Side-chain choices in a minibinder against thioredoxin

The target is thioredoxin, a small redox protein that works through a pair of cysteines. The site takes in the segment carrying those cysteines, the helix that follows it, and a neighboring patch near the C-terminus. The binder is a 78-residue miniprotein. All structures and contacts here come from computed models of the complex, and the binding outcomes are predictions rather than measurements.

Target sequence: MTDSTPPESTGDGPTTRSPVELTDGTDYDDLLATHDLVLLEFVTSGCGICASMEPVLGAVARSAPGVVATVNAGLVPDLTAEFDVRSVPTLVVLRDGEAVARFDDGFQQADTLVDALEAHAAQ

Starting binder: RERAVKKLASLGGVPMKDLKENIKEVLDLMKEEGLSDDEAMDIYRFLKKVYKALERGDYRFAENAKVGFAYLAKLLAQ

The predicted pose of the binder on its target:
Amino acid sequence: MTDSTPPESTGDGPTTRSPVELTDGTDYDDLLATHDLVLLEFVTSGCGICASMEPVLGAVARSAPGVVATVNAGLVPDLTAEFDVRSVPTLVVLRDGEAVARFDDGFQQADTLVDALEAHAAQ
Amino acid sequence: RERAVKKLASLGGVPMKDLKENIKEVLDLMKEEGLSDDEAMDIYRFLKKVYKALERGDYRFAENAKVGFAYLAKLLAQ
């Protein structure tokens, strides 16, 4: 085979432990198709508390099982409705596509989110 | 980095009228002390977002962001 296309990388660059930004429902579906455990944060662009969560989610992504993703609620109205998102930030732990934990009461510490992910990892 | 961490932890108690200058002091301390890892850079970027919000008069954004300062100082200290 003389295929000049380079081998597909598995995507393990130095920054693979960063939160994934979802831009539409297709991105969400693709994420769930490839990851069993997800922490999903719904945000809006004008949310100061959500902005303060960015470094927290960076820390969680680097230290916890699963994958961390964020999505602007305005870009995914069907998904926002599905999860009954009434405030931001709203964070949901998804195991095999099913919501198993929810945080919608403001700022969350990294320890809290790591513990939630660990509680639903493997088993 | 120690001075930046202490100042960052204090930002939640700073009145809004003084918040912009105190954030600038933290940004200057982080720059002066060097940023050496992803966690410090994440916090630096967050603080710059709040500083820019204050420059444009978006005080609600800044007030809502204050809840995280002490916790982010802890992340930076690790």

The starting binder meets the target with its third and fourth helices. From helix 3, Asp38 and Asp42 contact target Arg62, Phe46 rests on target Ala51 and Ser52, and Lys49 pairs with target Glu54. From helix 4, Phe61, Asn64 and Ala65 surround target Gly48, Val67 and Tyr71 lie against target Phe107, and Leu72 meets target Pro55. Mutations are always in the binder. Each variant is made from and compared with the reference, meaning the best design so far, initially the starting binder.

Asp38Glu, Asn64Phe and Lys74Leu together are predicted to bind far worse. Asp38 and Asn64 originally touch target Arg62 and Gly48 respectively, while Lys74 has no stable partner. The variant cannot be placed reliably on the target, so its contacts cannot tell us which mutation is responsible.

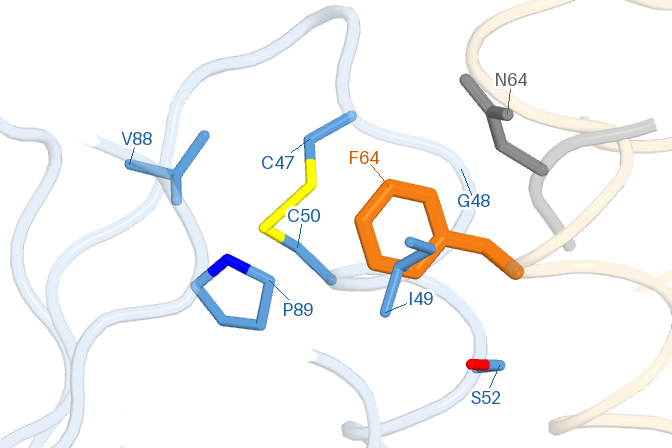
Asn64Phe overlaid on the reference pose near target Cys47, Gly48 and Ile49, with the old side chain gray, the new one orange and target residues blue. Throughout, dashed lines are the polar contacts of just the one model drawn; the text goes by what most predictions agree on, which may be fewer bonds.

A variant with Leu8Phe, Arg60Lys and Ala65Ser scores below the reference. Binder positions 8 and 60 have no lasting target contact before or after. Ser65 stays against target Gly48 and adds a backbone hydrogen bond with target Ser52. Burying a polar hydroxyl may cost more than the bond returns, though the other mutations could matter through the binder's own fold.

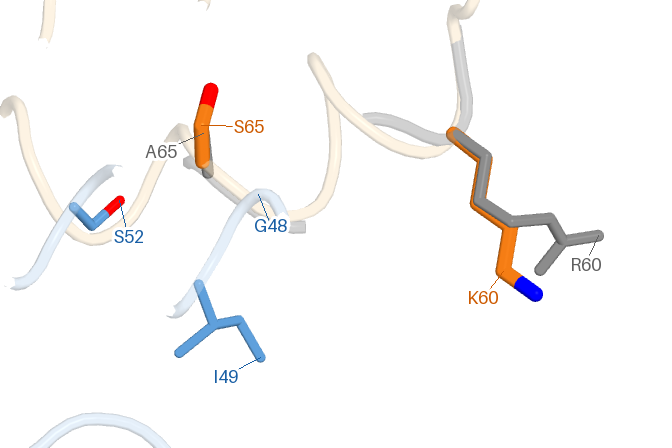
Ala65Ser and Arg60Lys, with target Gly48, Ile49 and Ser52.

With Glu39Lys, Asp42Val and Leu75Tyr, predicted binding is about the same, and the reference stays. Lys39 loses a marginal contact with target Arg62, and Val42 keeps target Pro55 but gives up the salt bridge to that arginine. Meanwhile Tyr75 newly reaches target Ala59 and hydrogen bonds to Arg62, and binder Tyr71 gains a bond to the backbone of target Ala110. The gains and losses may cancel.

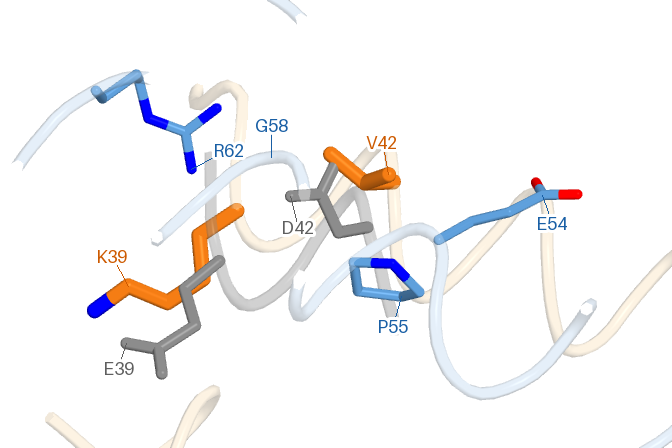
Asp42Val and Glu39Lys, with target Pro55, Gly58 and Arg62.

Combining Asp38Glu, Asn64Gln and Leu72Ser gives what is expected to be a far stronger binder, and it becomes the reference. Glu38 adds a salt bridge to its contact with target Arg62, and Gln64 adds a hydrogen bond to the backbone of target Gly48. Each is one methylene longer than its predecessor, which plausibly brings the same polar group within reach. Ser72 largely withdraws from target Pro55, which binder Leu75 now contacts. Binder Lys49 also settles against target Glu54, and Tyr71 bonds to the backbone of target Ala110. The credit belongs to the three mutations as a set.

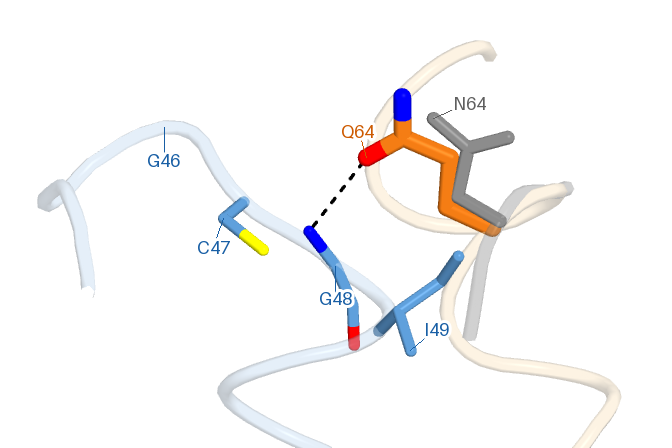
Asn64Gln beside target Gly46, Cys47, Gly48 and Ile49.

On this background, Arg45Pro with Gln64Arg scores far below the reference. Arg64 still touches target Gly48 but loses the backbone hydrogen bond. Binder position 45 only grazes target Glu54 either way, but proline lacks the amide hydrogen a helix needs and may distort helix 3. Either change could account for the drop.

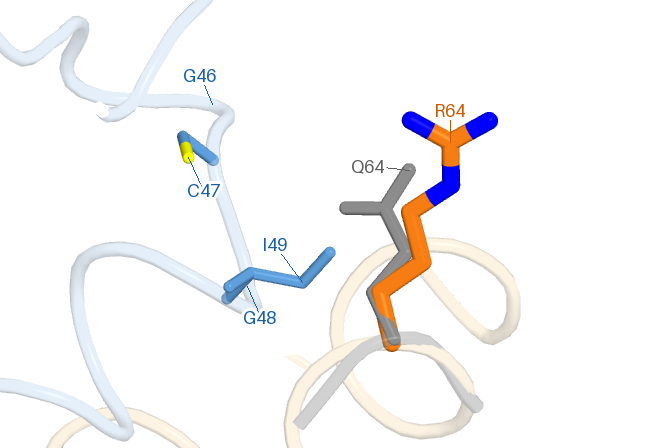
Gln64Arg beside target Cys47, Gly48 and Ile49.

Glu38Val plus Phe61Asp is predicted to bind much worse. Val38 loses target Arg62, salt bridge included. The Phe61 ring covers target Gly46, Cys47, Gly48 and Ala51, whereas Asp61 touches only target Ile49. Glycines leave the backbone exposed for a flat ring to lie on, and a small charged group is probably a poor substitute, although the two losses cannot be separated here.

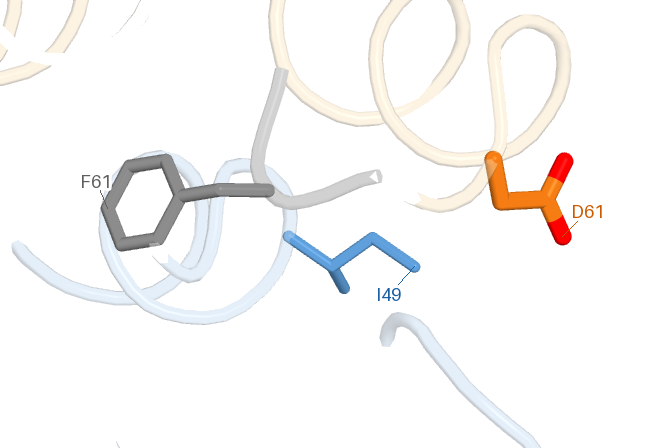
Phe61Asp near target Ile49, with the old binder overlaid on the new pose.

Arg45Asn and Gln64Phe score about level with the reference and are not kept. Asn45 drops a faint contact with target Glu54. Phe64 gives up the hydrogen bond but lies against target Gly48 and Ile49, so nonpolar contact may make up for it. Phenylalanine is thus tolerated here, which suggests it does not by itself explain the first variant.

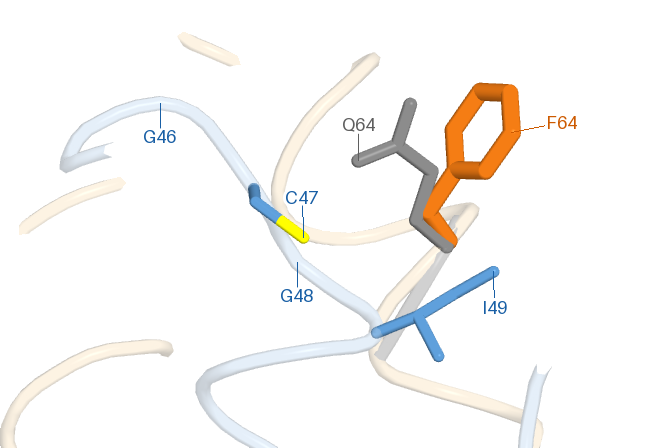
Gln64Phe beside target Cys47, Gly48 and Ile49.

The variant carrying Glu39Asn and Tyr71Glu is predicted to bind better and takes over as the reference. Where Glu39 only brushes target Ala59 and Arg62, Asn39 hydrogen bonds to the arginine. Glu71 covers less than the tyrosine, losing target Val56, but retains target Phe107, Gln109 and the bond to the Ala110 backbone. Nearby, binder Lys74 gains a salt bridge with target Asp111, and Leu75 extends onto target Val56 and Ala59. Removing the bulky ring may let this end of helix 4 sit closer, though neither mutation is tested alone.

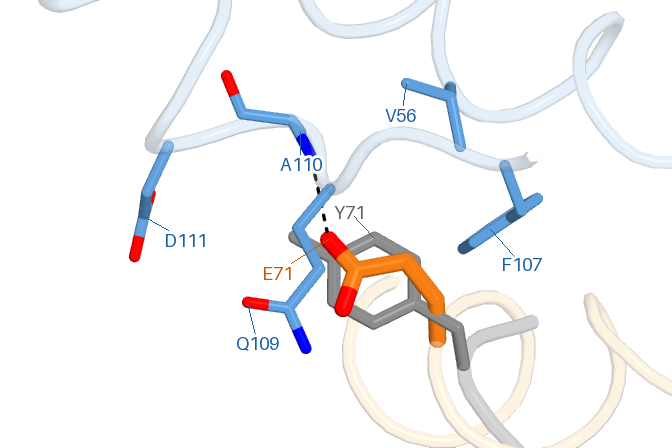
Tyr71Glu with target Val56, Phe107, Gln109, Ala110 and Asp111.

Asn39Ser, Phe61Asn and Glu71Val are expected to make a far weaker binder. None of the new side chains holds a steady contact, so their links to target Arg62, the Gly48 region and the Phe107 patch all go. The binder shifts, also losing contacts with target Ile49, Val56 and Asp111. Giving up several anchors at once probably leaves too little to hold the pose.

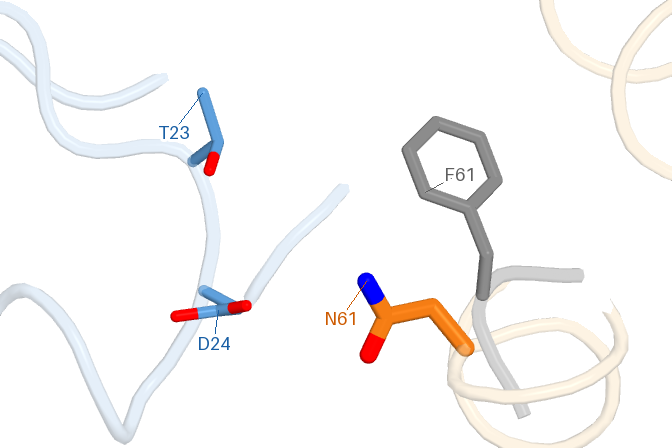
Phe61Asn with target Thr23 and Asp24, the old binder overlaid on the new pose.

Asp42Ser with Ile43Leu scores far below the reference. Both original residues lie against target Pro55, and Asp42 also pairs with target Arg62. No dependable pose emerges for the variant, so disruption of that patch is only a plausible explanation.

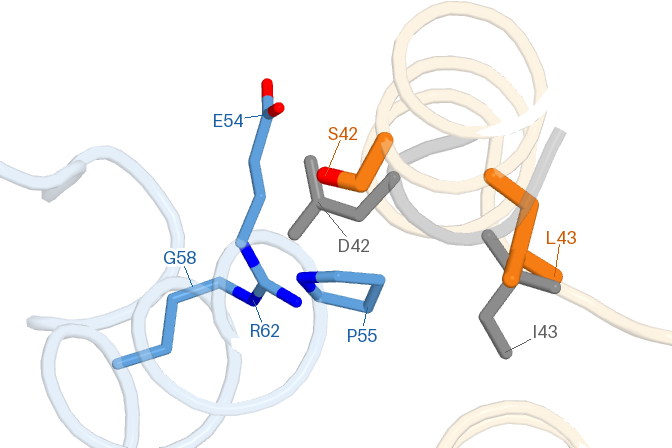
Asp42Ser and Ile43Leu, with target Glu54, Pro55 and Arg62.

For Ala65Ile and Glu71Arg, the prediction is much worse binding. Ile65 touches target Ser52 as well as Gly48. Arg71 stays on target Phe107 and Gln109 but loses the bond to the Ala110 backbone. Binder Gln64 and Val67 both leave target Ile49, and Lys74 parts from target Asp111. A larger residue at 65 might wedge helix 4 outward, while a positive charge at 71 might disturb neighboring Lys74.

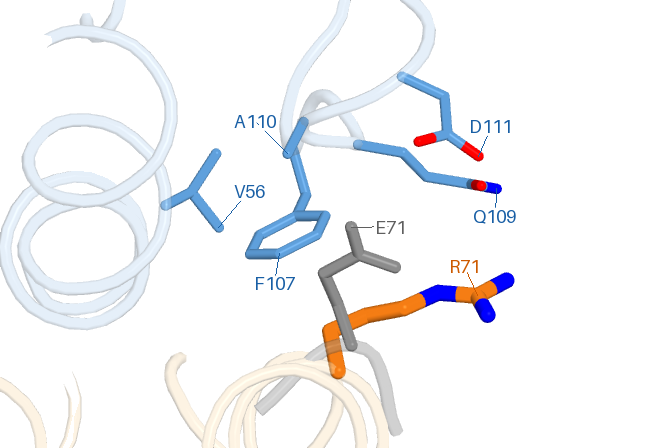
Glu71Arg with target Phe107, Gln109, Ala110 and Asp111.

Pairing Asp42Arg with Ile43Leu yields an expected far weaker binder. Arg42 trades target Pro55 and Arg62 for target Pro19 and Gly58, and Leu43 scarcely reaches Pro55. Repulsion between the arginines is a reasonable guess. However, Ile43Leu also accompanies the drop with Ser42, so the shape of residue 43 may matter as much.

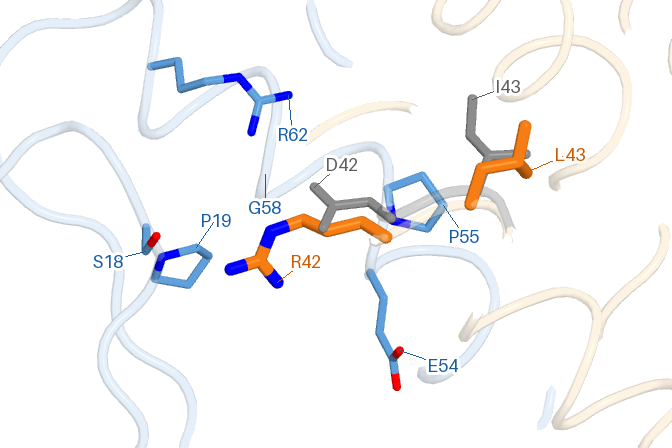
Asp42Arg and Ile43Leu, with target Pro19, Pro55, Gly58 and Arg62.

Asn39Tyr, Phe61Thr and Gln64Val together score far below the reference. Tyr39 rests on target Ala59 and Arg62 without the earlier hydrogen bond. Val64 likewise keeps target Gly48 and Ile49 but loses its backbone bond, and binder Val67 slips off Ile49. Thr61 bonds to the backbone of target Gly46 in place of the ring's broad coverage, apparently too little to offset the combined losses.

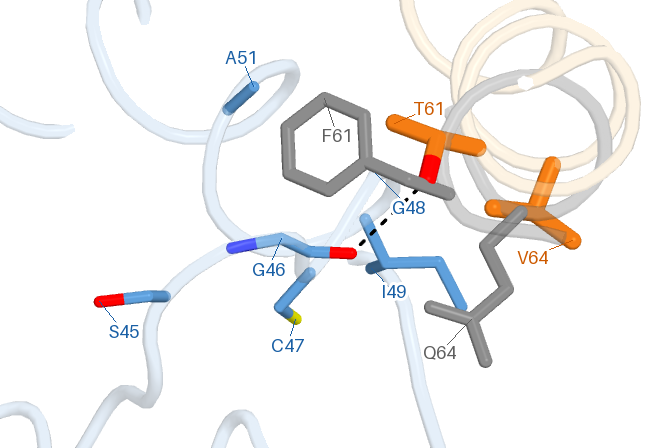
Phe61Thr and Gln64Val, with target Gly46, Gly48, Ile49 and Ala51.

A variant with Asp42Arg, Ile43Gln and Val67Leu is predicted to bind far worse. Arg42 and Gln43 both touch target Pro55, and Arg42 adds target Gly58 and a hydrogen bond to target Ser18. Yet target Arg62 loses its contacts with binder positions 38, 39 and 42, and Leu67 keeps target Ile49 but not Phe107. This fits the idea that a positive charge at 42 breaks up the cluster around the target arginine.

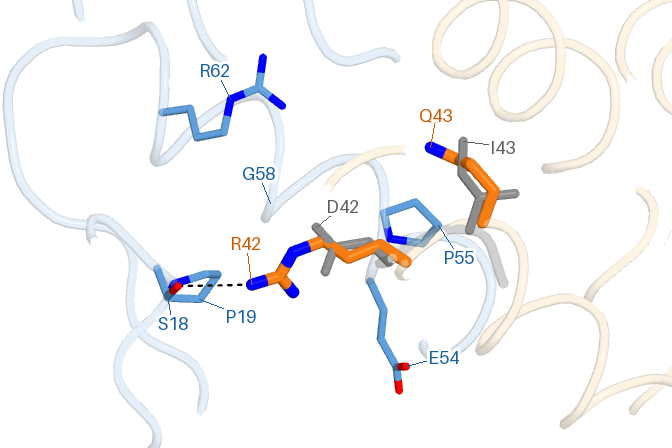
Asp42Arg and Ile43Gln, with target Ser18, Pro55, Gly58 and Arg62.

Asp42Leu and Lys74Arg leave predicted binding essentially unchanged, and the reference stands. Leu42 keeps target Pro55 without the Arg62 salt bridge, while Arg74 preserves the pairing with target Asp111. As with Val42 earlier, the bridge from position 42 looks dispensable when a nonpolar residue covers the proline and binder Ile43 remains.

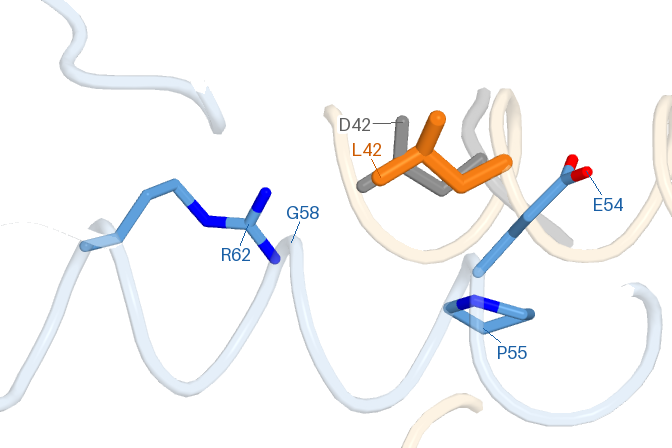
Asp42Leu with target Glu54, Pro55, Gly58 and Arg62.

Glu71Gln with Ser72Ala scores about the same as the reference and is not carried forward. Gln71 retains target Phe107, Gln109 and the Ala110 backbone bond, suggesting that a negative charge is not required here. Ala72 loses a marginal touch on target Pro55, and binder Leu75 loses target Val56, with little apparent net cost.

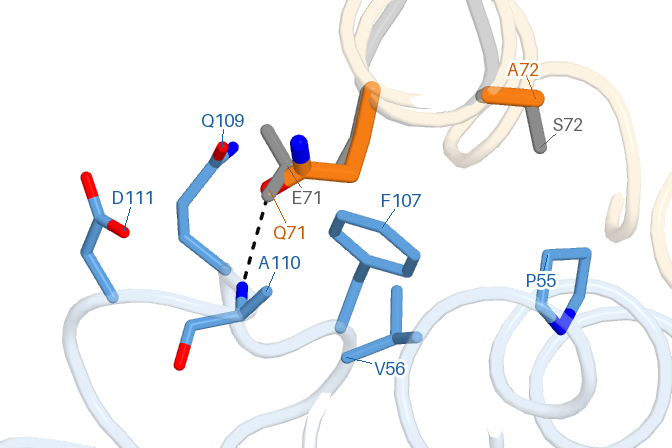
Glu71Gln and Ser72Ala, with target Pro55, Phe107, Gln109 and Ala110.

Asn39Trp plus Val67Leu is expected to be a weaker binder. Trp39 leans on target Arg62 instead of hydrogen bonding to it, while Leu67 meets target Ile49 and Phe107 as valine does. The lost bond is the visible difference, but a poorer fit of leucine cannot be excluded.

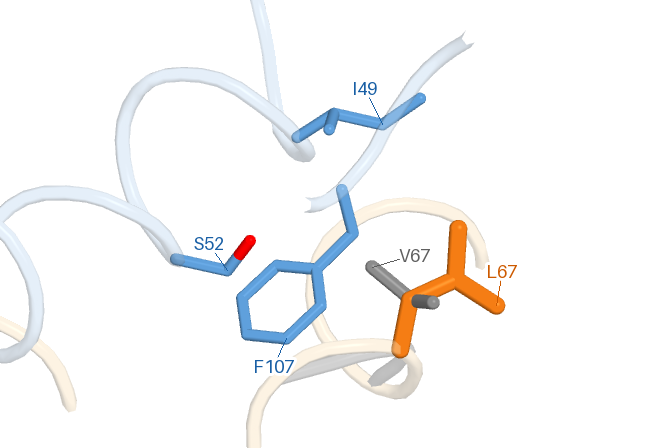
Val67Leu with target Ile49, Ser52 and Phe107.

The best design overall carries Asp38Glu, Glu39Asn, Asn64Gln, Tyr71Glu and Leu72Ser. It is predicted to bind far better than the start, and its interface is modeled with confidence.

Final binder: RERAVKKLASLGGVPMKDLKENIKEVLDLMKEEGLSDENAMDIYRFLKKVYKALERGDYRFAEQAKVGFAESAKLLAQ

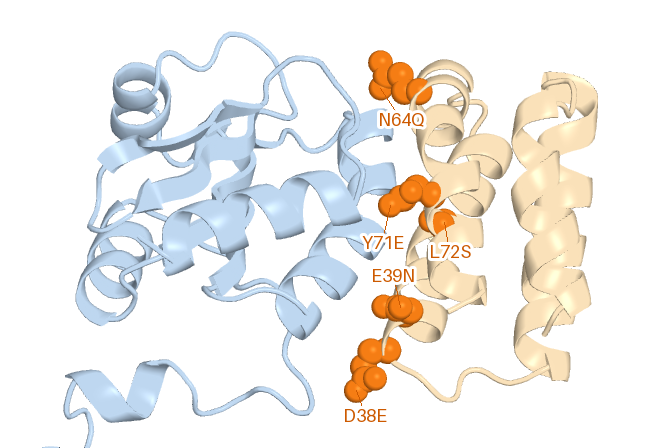
The whole final complex, with the target pale blue, the binder pale orange and side chains that differ from the start as orange spheres.

Around target Gly48, the predictions favor an aromatic ring at binder position 61, a small alanine at 65, and a residue at 64 that either bonds to the backbone, like glutamine, or offers a broad face, like phenylalanine. Along the target helix they favor nonpolar cover of Pro55 from binder Ile43, Phe46 and Leu75, with Lys49 opposite target Glu54. Target Arg62 is best served by acidic or hydrogen-bonding partners, here Glu38, Asn39 and Asp42, though 42 can also be valine or leucine. At the target's Phe107 patch, they favor valine at binder position 67, glutamate or glutamine at 71 to reach the target backbone, and lysine or arginine at 74 for target Asp111.

The predictions argue against small polar replacements for binder Phe61, arginine at 42, 64 or 71, larger residues at 65, replacing Ile43, and proline within helix 3. Every variant changes several positions, so these are inferences from combinations, best supported where a pattern repeats, as at Phe61 and the pair at 42 and 43.